# Mutational analysis of a minibinder against an OmpA-like domain

The target was an OmpA-like domain-containing protein from unclassified Acidobacteriota.

Target sequence: MNAERPLDDNFFDFDKSEIRADARGPLQKNVDWMRRWTSTQVTIEGHCDSRGSAEYNLGLGTRRATAVKDYMVSLGVPANRIIIISKGKEQPFCTVENEACWQQNRRGHFLITAK

Starting binder sequence: MTEEEMKKEFLEIIKNMKYTEERYKEIEKVQLIFLKMSIGEPVSEEEKEYFKKFIEKNKELIN

Here is the predicted structure of the unmutated complex.
Amino acid sequence: MNAERPLDDNFFDFDKSEIRADARGPLQKNVDWMRRWTSTQVTIEGHCDSRGSAEYNLGLGTRRATAVKDYMVSLGVPANRIIIISKGKEQPFCTVENEACWQQNRRGHFLITAK
Amino acid sequence: MTEEEMKKEFLEIIKNMKYTEERYKEIEKVQLIFLKMSIGEPVSEEEKEYFKKFIEKNKELIN
Repeated sequence: MNAERPLDDNFFDFDKSEIRADARGPLQKNVDWMRRWTSTQVTIEGHCDSRGSAEYNLGLGTRRATAVKDYMVSLGVPANRIIIISKGKEQPFCTVENEACWQQNRRGHFLITAK
Repeated sequence: MTEEEMKKEFLEIIKNMKYTEERYKEIEKVQLIFLKMSIGEPVSEEEKEYFKKFIEKNKELIN
């Protein structure tokens, strides 16, 4: 039986780091959780699908995680509560080479890294 | 050491590195410097020195 996660991941379009409109709900929920639990810190992992080089995708993951952080800061979360890292394409959620799987890999993934 | 060499060694370290809470802030800073090098933005001498020290500290992870 898995514990329910308090923080939602958000998703990206191919080769984009812009926050999609459908990410605003999940990211607001994450902001609200962090405002309720004021001593917490989170890490945002930027993830990419399998297409492109390791270097390119490490950079793209960094841009994705940064965009998510900046969005949450604009909603009132102090920047020092958010760490960003990129996983590039190196830790895929799905390994099949099709659009459904690639979409699963294009995400900002949330971890609680201090309480 | 050239920027291309630094980027290559960083990718190898990250591929082999285990994640811990203590390392996340260090990795964040180094990855932002990596991004600057990848997109051709200026990297300060302090940033280059920090990056090189990270590589030296983790050199056992490089093949």

However plausible they appear, all structures and binding effects described here were computed, not measured.

## Variant 1

For Y19->Q with E21->N, predicted binding held steady, and the starting design remained the incumbent. The binder's loop residue Y19 had rested against target K87, which glutamine only grazed. In the second helix, N21 kept the contact with target T113 and added a hydrogen bond to its backbone, so a loss and a gain may have cancelled.

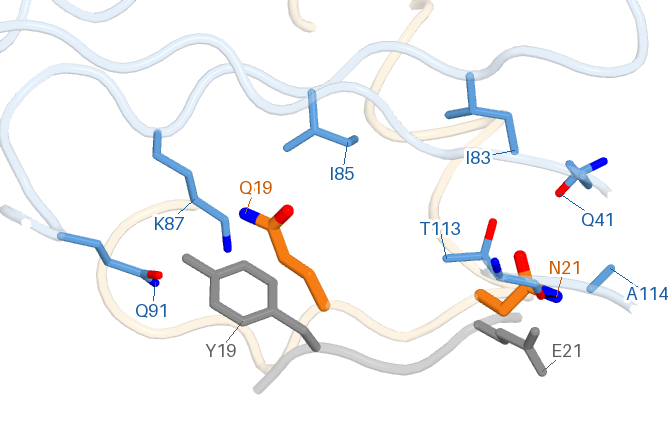
Y19->Q and E21->N near target I85, K87 and T113, with old side chains gray, new ones orange and target residues blue. In every panel, a dashed line is a polar contact in that particular model; the text goes by what most predictions agree on, which may be fewer bonds.

## Variant 2

With Y19->L and L32->M, the binder was expected to bind about as strongly, and neither mutation was kept. Leucine preserved the contact with target K87, suggesting that it did not require an aromatic ring. In the second helix, M32 reached target T62 while binder L35 lost it.

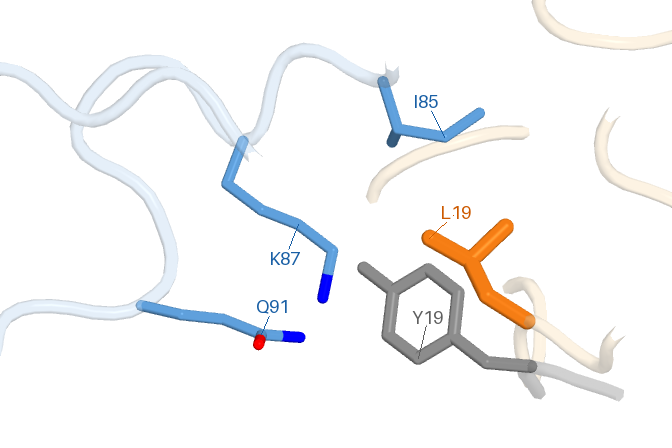
Y19->L beside target I85, K87 and Q91.

## Variant 3

When Y19->R and Q31->I were made, predicted binding became far poorer, and the variant was discarded. No reliable complex emerged, leaving the cause to inference. Arginine would bring a like charge near target K87, and isoleucine lacks the amide with which Q31, in the second helix, could hydrogen-bond to the backbone of target S86.

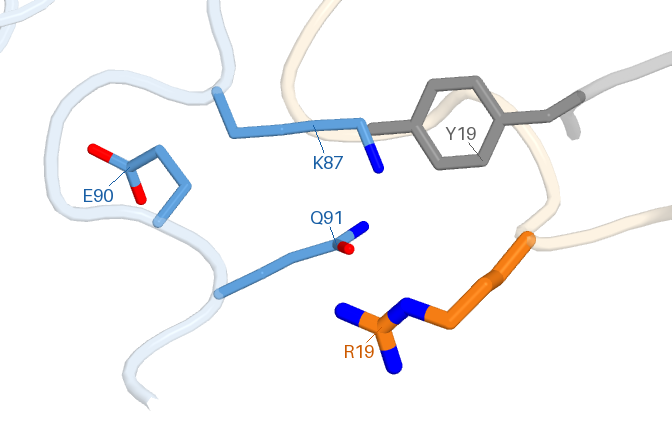
Y19->R overlaid on the earlier pose, near target K87, E90 and Q91.

## Variant 4

Judged against the incumbent, E21->D with F34->Y diminished modelled binding and was not retained. The shorter aspartate no longer reached target T113. Further along the second helix, Y34 kept target L58 but lost E55, while binder K7 and S38 each gave up an interaction with E55. Either mutation could have been responsible.

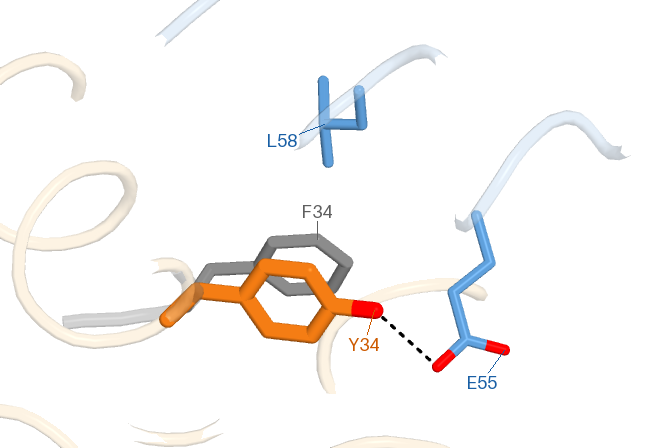
F34->Y beside target E55 and L58.

## Variant 5

In brief, the prediction for F34->N, L35->W and S38->Y was far worse. The variant could not be placed with confidence and was dropped. Binder L35 had fitted against G59, T62 and R63 of the target helix, while S38 hydrogen-bonded to target E55. Large rings may have crowded this surface as asparagine removed the hydrophobic cover over target L58.

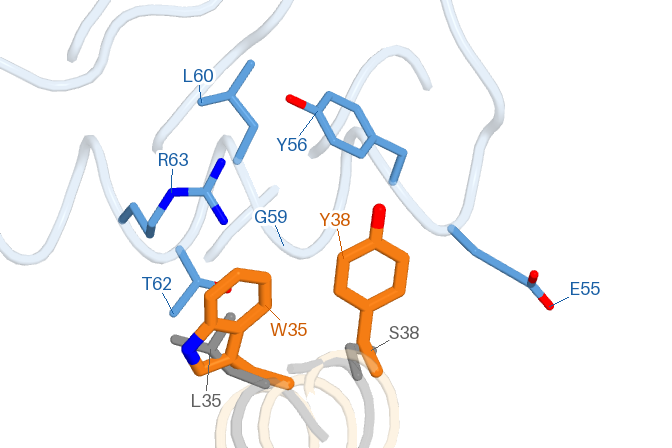
L35->W and S38->Y near target E55, G59, T62 and R63.

## Variant 6

Per the model, E28->Q probably enhanced recognition of the target, and this variant became the incumbent. The second-helix glutamine retained the contacts with target I83 and I84 and the hydrogen bond to the I84 backbone, but gave up a salt bridge with target K69. A neutral amide may have been easier to bury here. Elsewhere, binder Y24 gained target T43, and Q31 lost target I85.

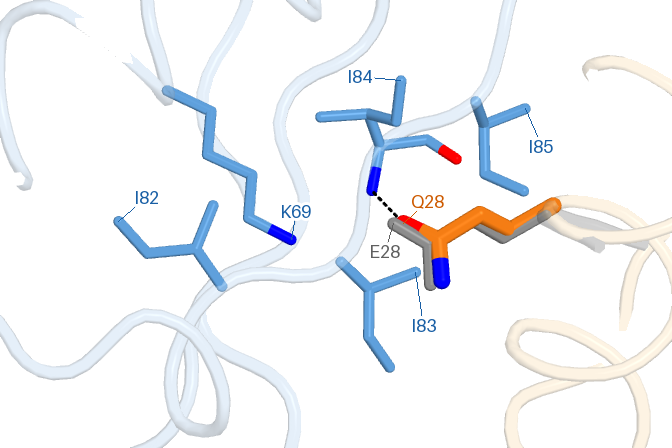
E28->Q beside target K69, I83 and I84.

## Variant 7

For K25->Y with Q31->W, computed binding was far lower, and the incumbent stood. Binder K25 had lain against target I83, and Q31 against target S86, but the variant had no dependable binding geometry. As in variant 3, losing the Q31 hydrogen bond was a plausible cause, although added bulk at either position could have contributed.

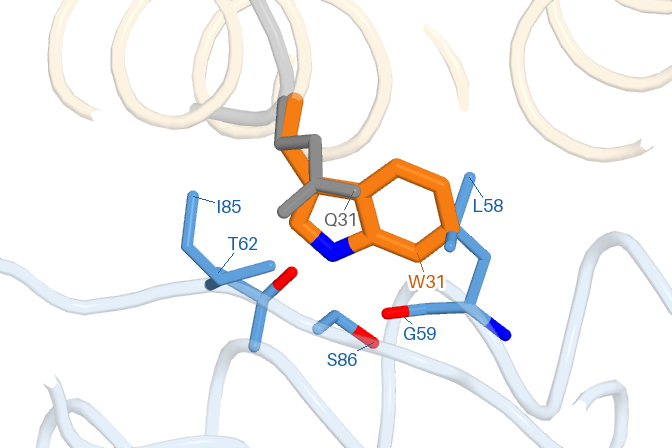
Q31->W overlaid on the earlier pose, near target L58, T62 and S86.

## Variant 8

Carrying E21->H, Y24->I, Q28->G and L35->G, the binder was predicted to bind far less strongly and was set aside. H21 left target T113, and I24 only brushed the target strands. The glycines surrendered the hydrogen bond to target I84 and the contacts of L35 with the target helix. New contacts from binder L32 to target T62 and I84 apparently could not compensate.

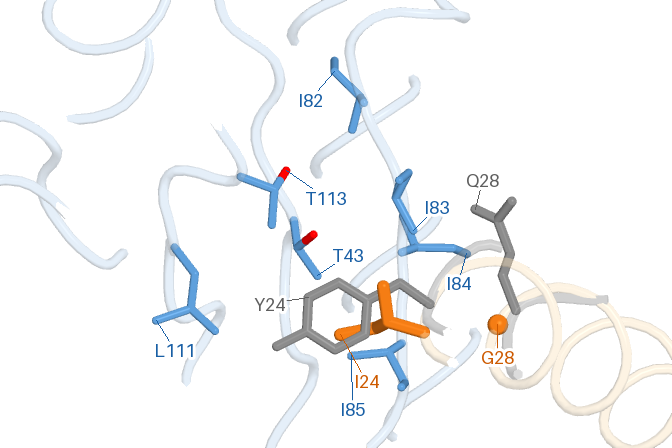
Y24->I and Q28->G near target T43, I83, I84 and I85.

## Variant 9

Once E4->K and K25->L were made, modelled binding was better, and both passed into the incumbent. Leucine kept the contact with target I83, offering it a fully nonpolar partner. Position 4, in the first helix, made no stable contact before or after, but E4 had been near target E55 in the starting design, so lysine may have relieved repulsion. The two effects could not be separated.

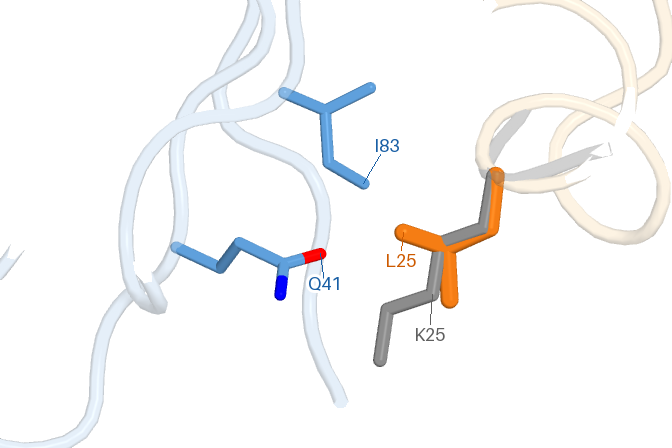
K25->L beside target Q41 and I83.

## Variant 10

Relative to the incumbent, E21->P with Q28->E left predicted binding essentially unchanged and was not adopted. Proline lost target T113. Glutamate kept the hydrogen bond to target I84 without recovering the K69 salt bridge. The earlier advantage of glutamine may therefore have depended on context, or proline may have offset its loss.

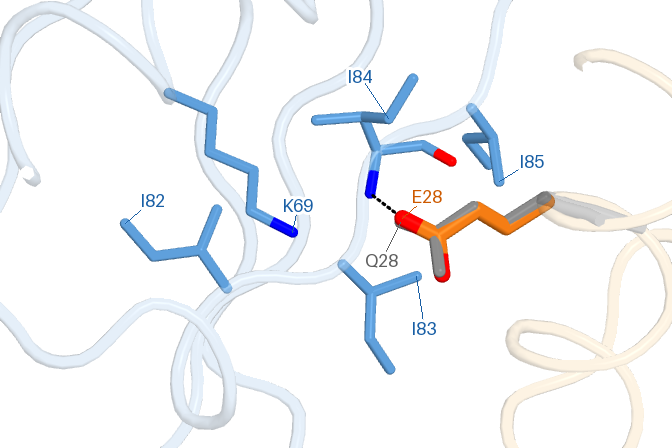
Q28->E beside target K69, I83 and I84.

## Variant 11

The prediction for K18->E, Y24->F, I27->L and K29->R was, in a word, better, and all four entered the incumbent. In the second helix, F24 kept the tyrosine's contacts with target T43, I83, I85 and T113 and added L111, suggesting that this largely hydrophobic patch suited a ring without a hydroxyl. L27 loosened its contact with target I85, while positions 18 and 29 remained without stable partners. This variant alone could not assign the credit.

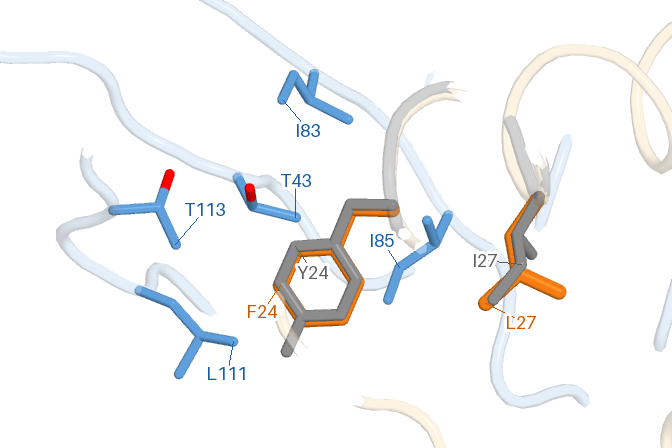
Y24->F and I27->L near target I83, I85 and L111.

## Variant 12

According to the model, I14->M, Y19->E, F34->L and L35->H probably impaired recognition severely, and none was kept. In the incumbent, I14 and F34 both covered target L58, L35 lay along the same helix, and Y19 hydrogen-bonded to the backbone of target S86. Disturbing these together may have removed too much support, but no trustworthy complex was available to show how.

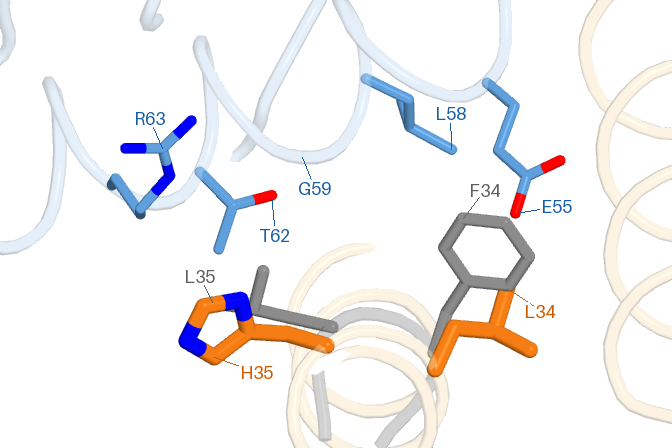
L35->H and F34->L overlaid on the earlier pose, near target L58, G59 and T62.

## Variant 13

For L11->D, F24->Y, Q28->Y and F34->Y, expected binding was far lower. The variant found no convincing placement and was rejected. Aspartate would put a negative charge where the first-helix L11 had touched target E55, and tyrosine might not fit where Q28 met the target I84 backbone.

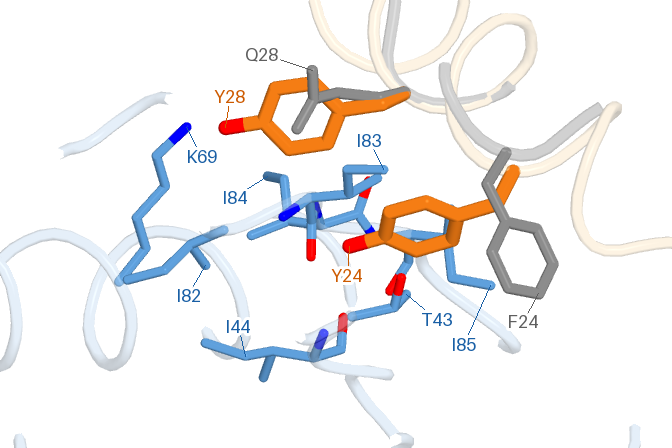
F24->Y and Q28->Y overlaid on the earlier pose, near target T43, I83 and I84.

## Variant 14

With E21->P, R23->E and F24->Y, the binder was predicted to bind far more weakly, leaving the incumbent in place. Y24 occupied the same patch as phenylalanine but lost target L111. P21 only skimmed target T113, position 23 had no stable partner either way, and binder L35 lost target R63. The restored hydroxyl was a suspect, though not isolated here.

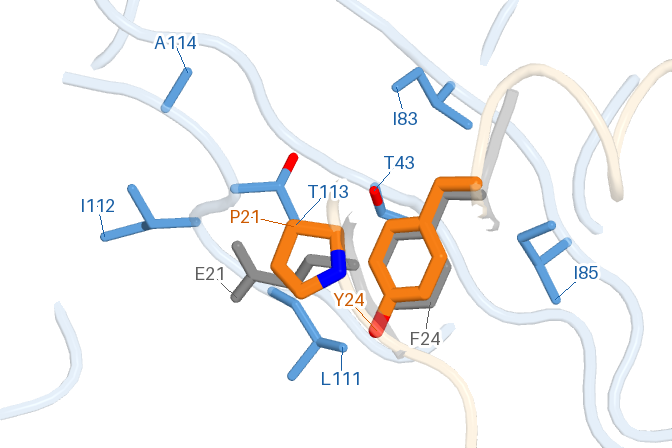
F24->Y and E21->P near target I85, L111 and T113.

## Variant 15

When K7->R and F24->Q were made, computed binding was poorer, and neither was carried forward. In the first helix, arginine preserved the salt bridge with target E55. Q24 hydrogen-bonded to target T43 but relinquished I85, L111 and T113, suggesting that a polar bond could not replace the ring's broad coverage.

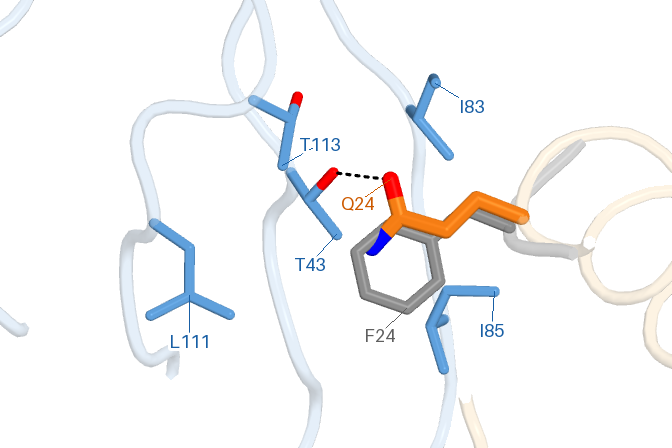
F24->Q beside target T43, I83, I85 and L111.

## Variant 16

Compared with the incumbent, F10->L, E21->P and I39->D improved predicted binding, and this variant replaced it. Whereas I39 had no stable partner, D39 formed a salt bridge from the second helix to target R63. L10 largely withdrew from target L58, P21 lost target T113, and binder L11 gained target A54. The salt bridge was the likeliest explanation, but was not tested alone.

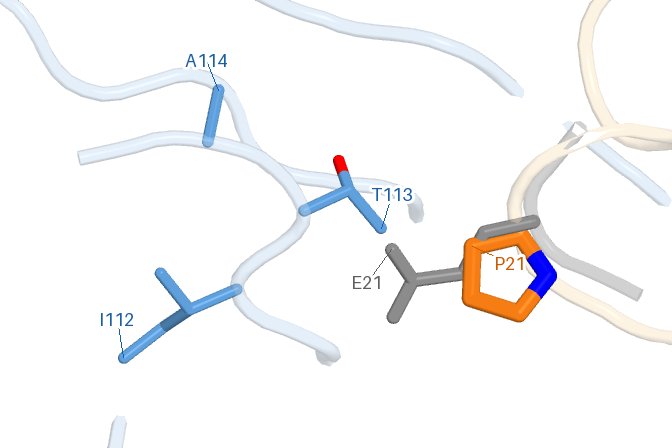
E21->P near target I112, T113 and A114.

## Variant 17

Summed up, the prediction for L11->Y, Y19->W and Q31->V was far worse, and the incumbent was retained. No credible complex was obtained. Valine could not reproduce the side-chain hydrogen bond from Q31 to target S86, and the larger rings may have crowded target A54, E55 and L58 at position 11, or I85 and K87 at position 19.

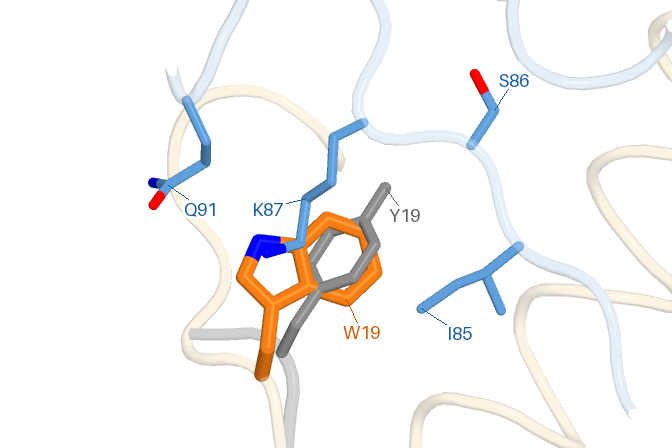
Y19->W overlaid on the earlier pose, near target I85, S86 and K87.

## Variant 18

Per the model, F24->Y alone probably impaired recognition greatly, and it was rejected. The ring lost target I85 and L111, binder Y19 lost its hydrogen bond to target S86, and L32 lost target I84. Contacts gained by binder K7, I14 and Q31 did not make up the difference. The hydroxyl thus appeared to unsettle the wider interface, supporting a role for F24 in variants 11 and 14.

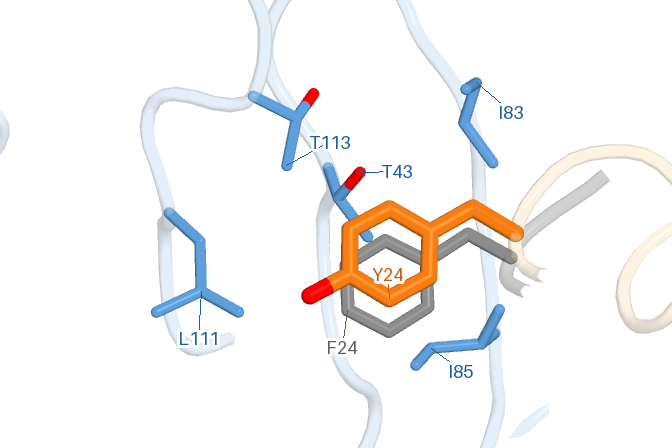
F24->Y beside target T43, I83, I85, L111 and T113.

## What the predictions favored

The best design was variant 16, predicted to bind far better than the start, with a confidently modelled interface. It carried E4->K, F10->L, K18->E, E21->P, Y24->F, K25->L, I27->L, E28->Q, K29->R and I39->D.

Final binder sequence: MTEKEMKKELLEIIKNMEYTPERFLELQRVQLIFLKMSDGEPVSEEEKEYFKKFIEKNKELIN

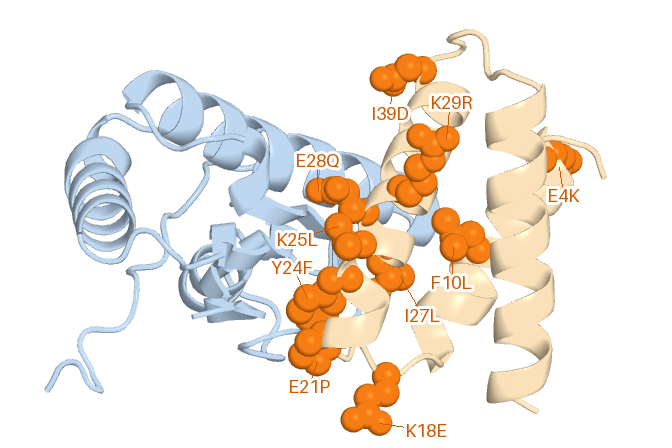
The final complex, with the target pale blue, the binder pale orange and mutated side chains as orange spheres.

Against the target strands, the predictions favored nonpolar coverage combined with hydrogen bonds to the backbone. Phenylalanine at binder position 24 was the clearest preference, spanning target T43, I83, I85, L111 and T113, with L25 and L32 covering target I83 and I84. Binder Q28 bonded to the target I84 backbone, and Q31 and Y19 to that of S86. Every replacement of Q31 fared far worse, though always alongside other mutations, whereas positions 19 and 21 tolerated some variation.

Against the target helix, the favored design placed hydrophobic L11, I14 and F34 around target L58, and L35 over target G59 and T62. Complementary charges flanked them, with binder K7 facing target E55 and binder D39 facing target R63.

The predictions argued most directly against tyrosine at position 24. On the weaker evidence of combined mutations, they also disfavored smaller residues there, replacement of F34 or L35, glycine or a bulky ring at position 28, and like charges near target E55 or K87.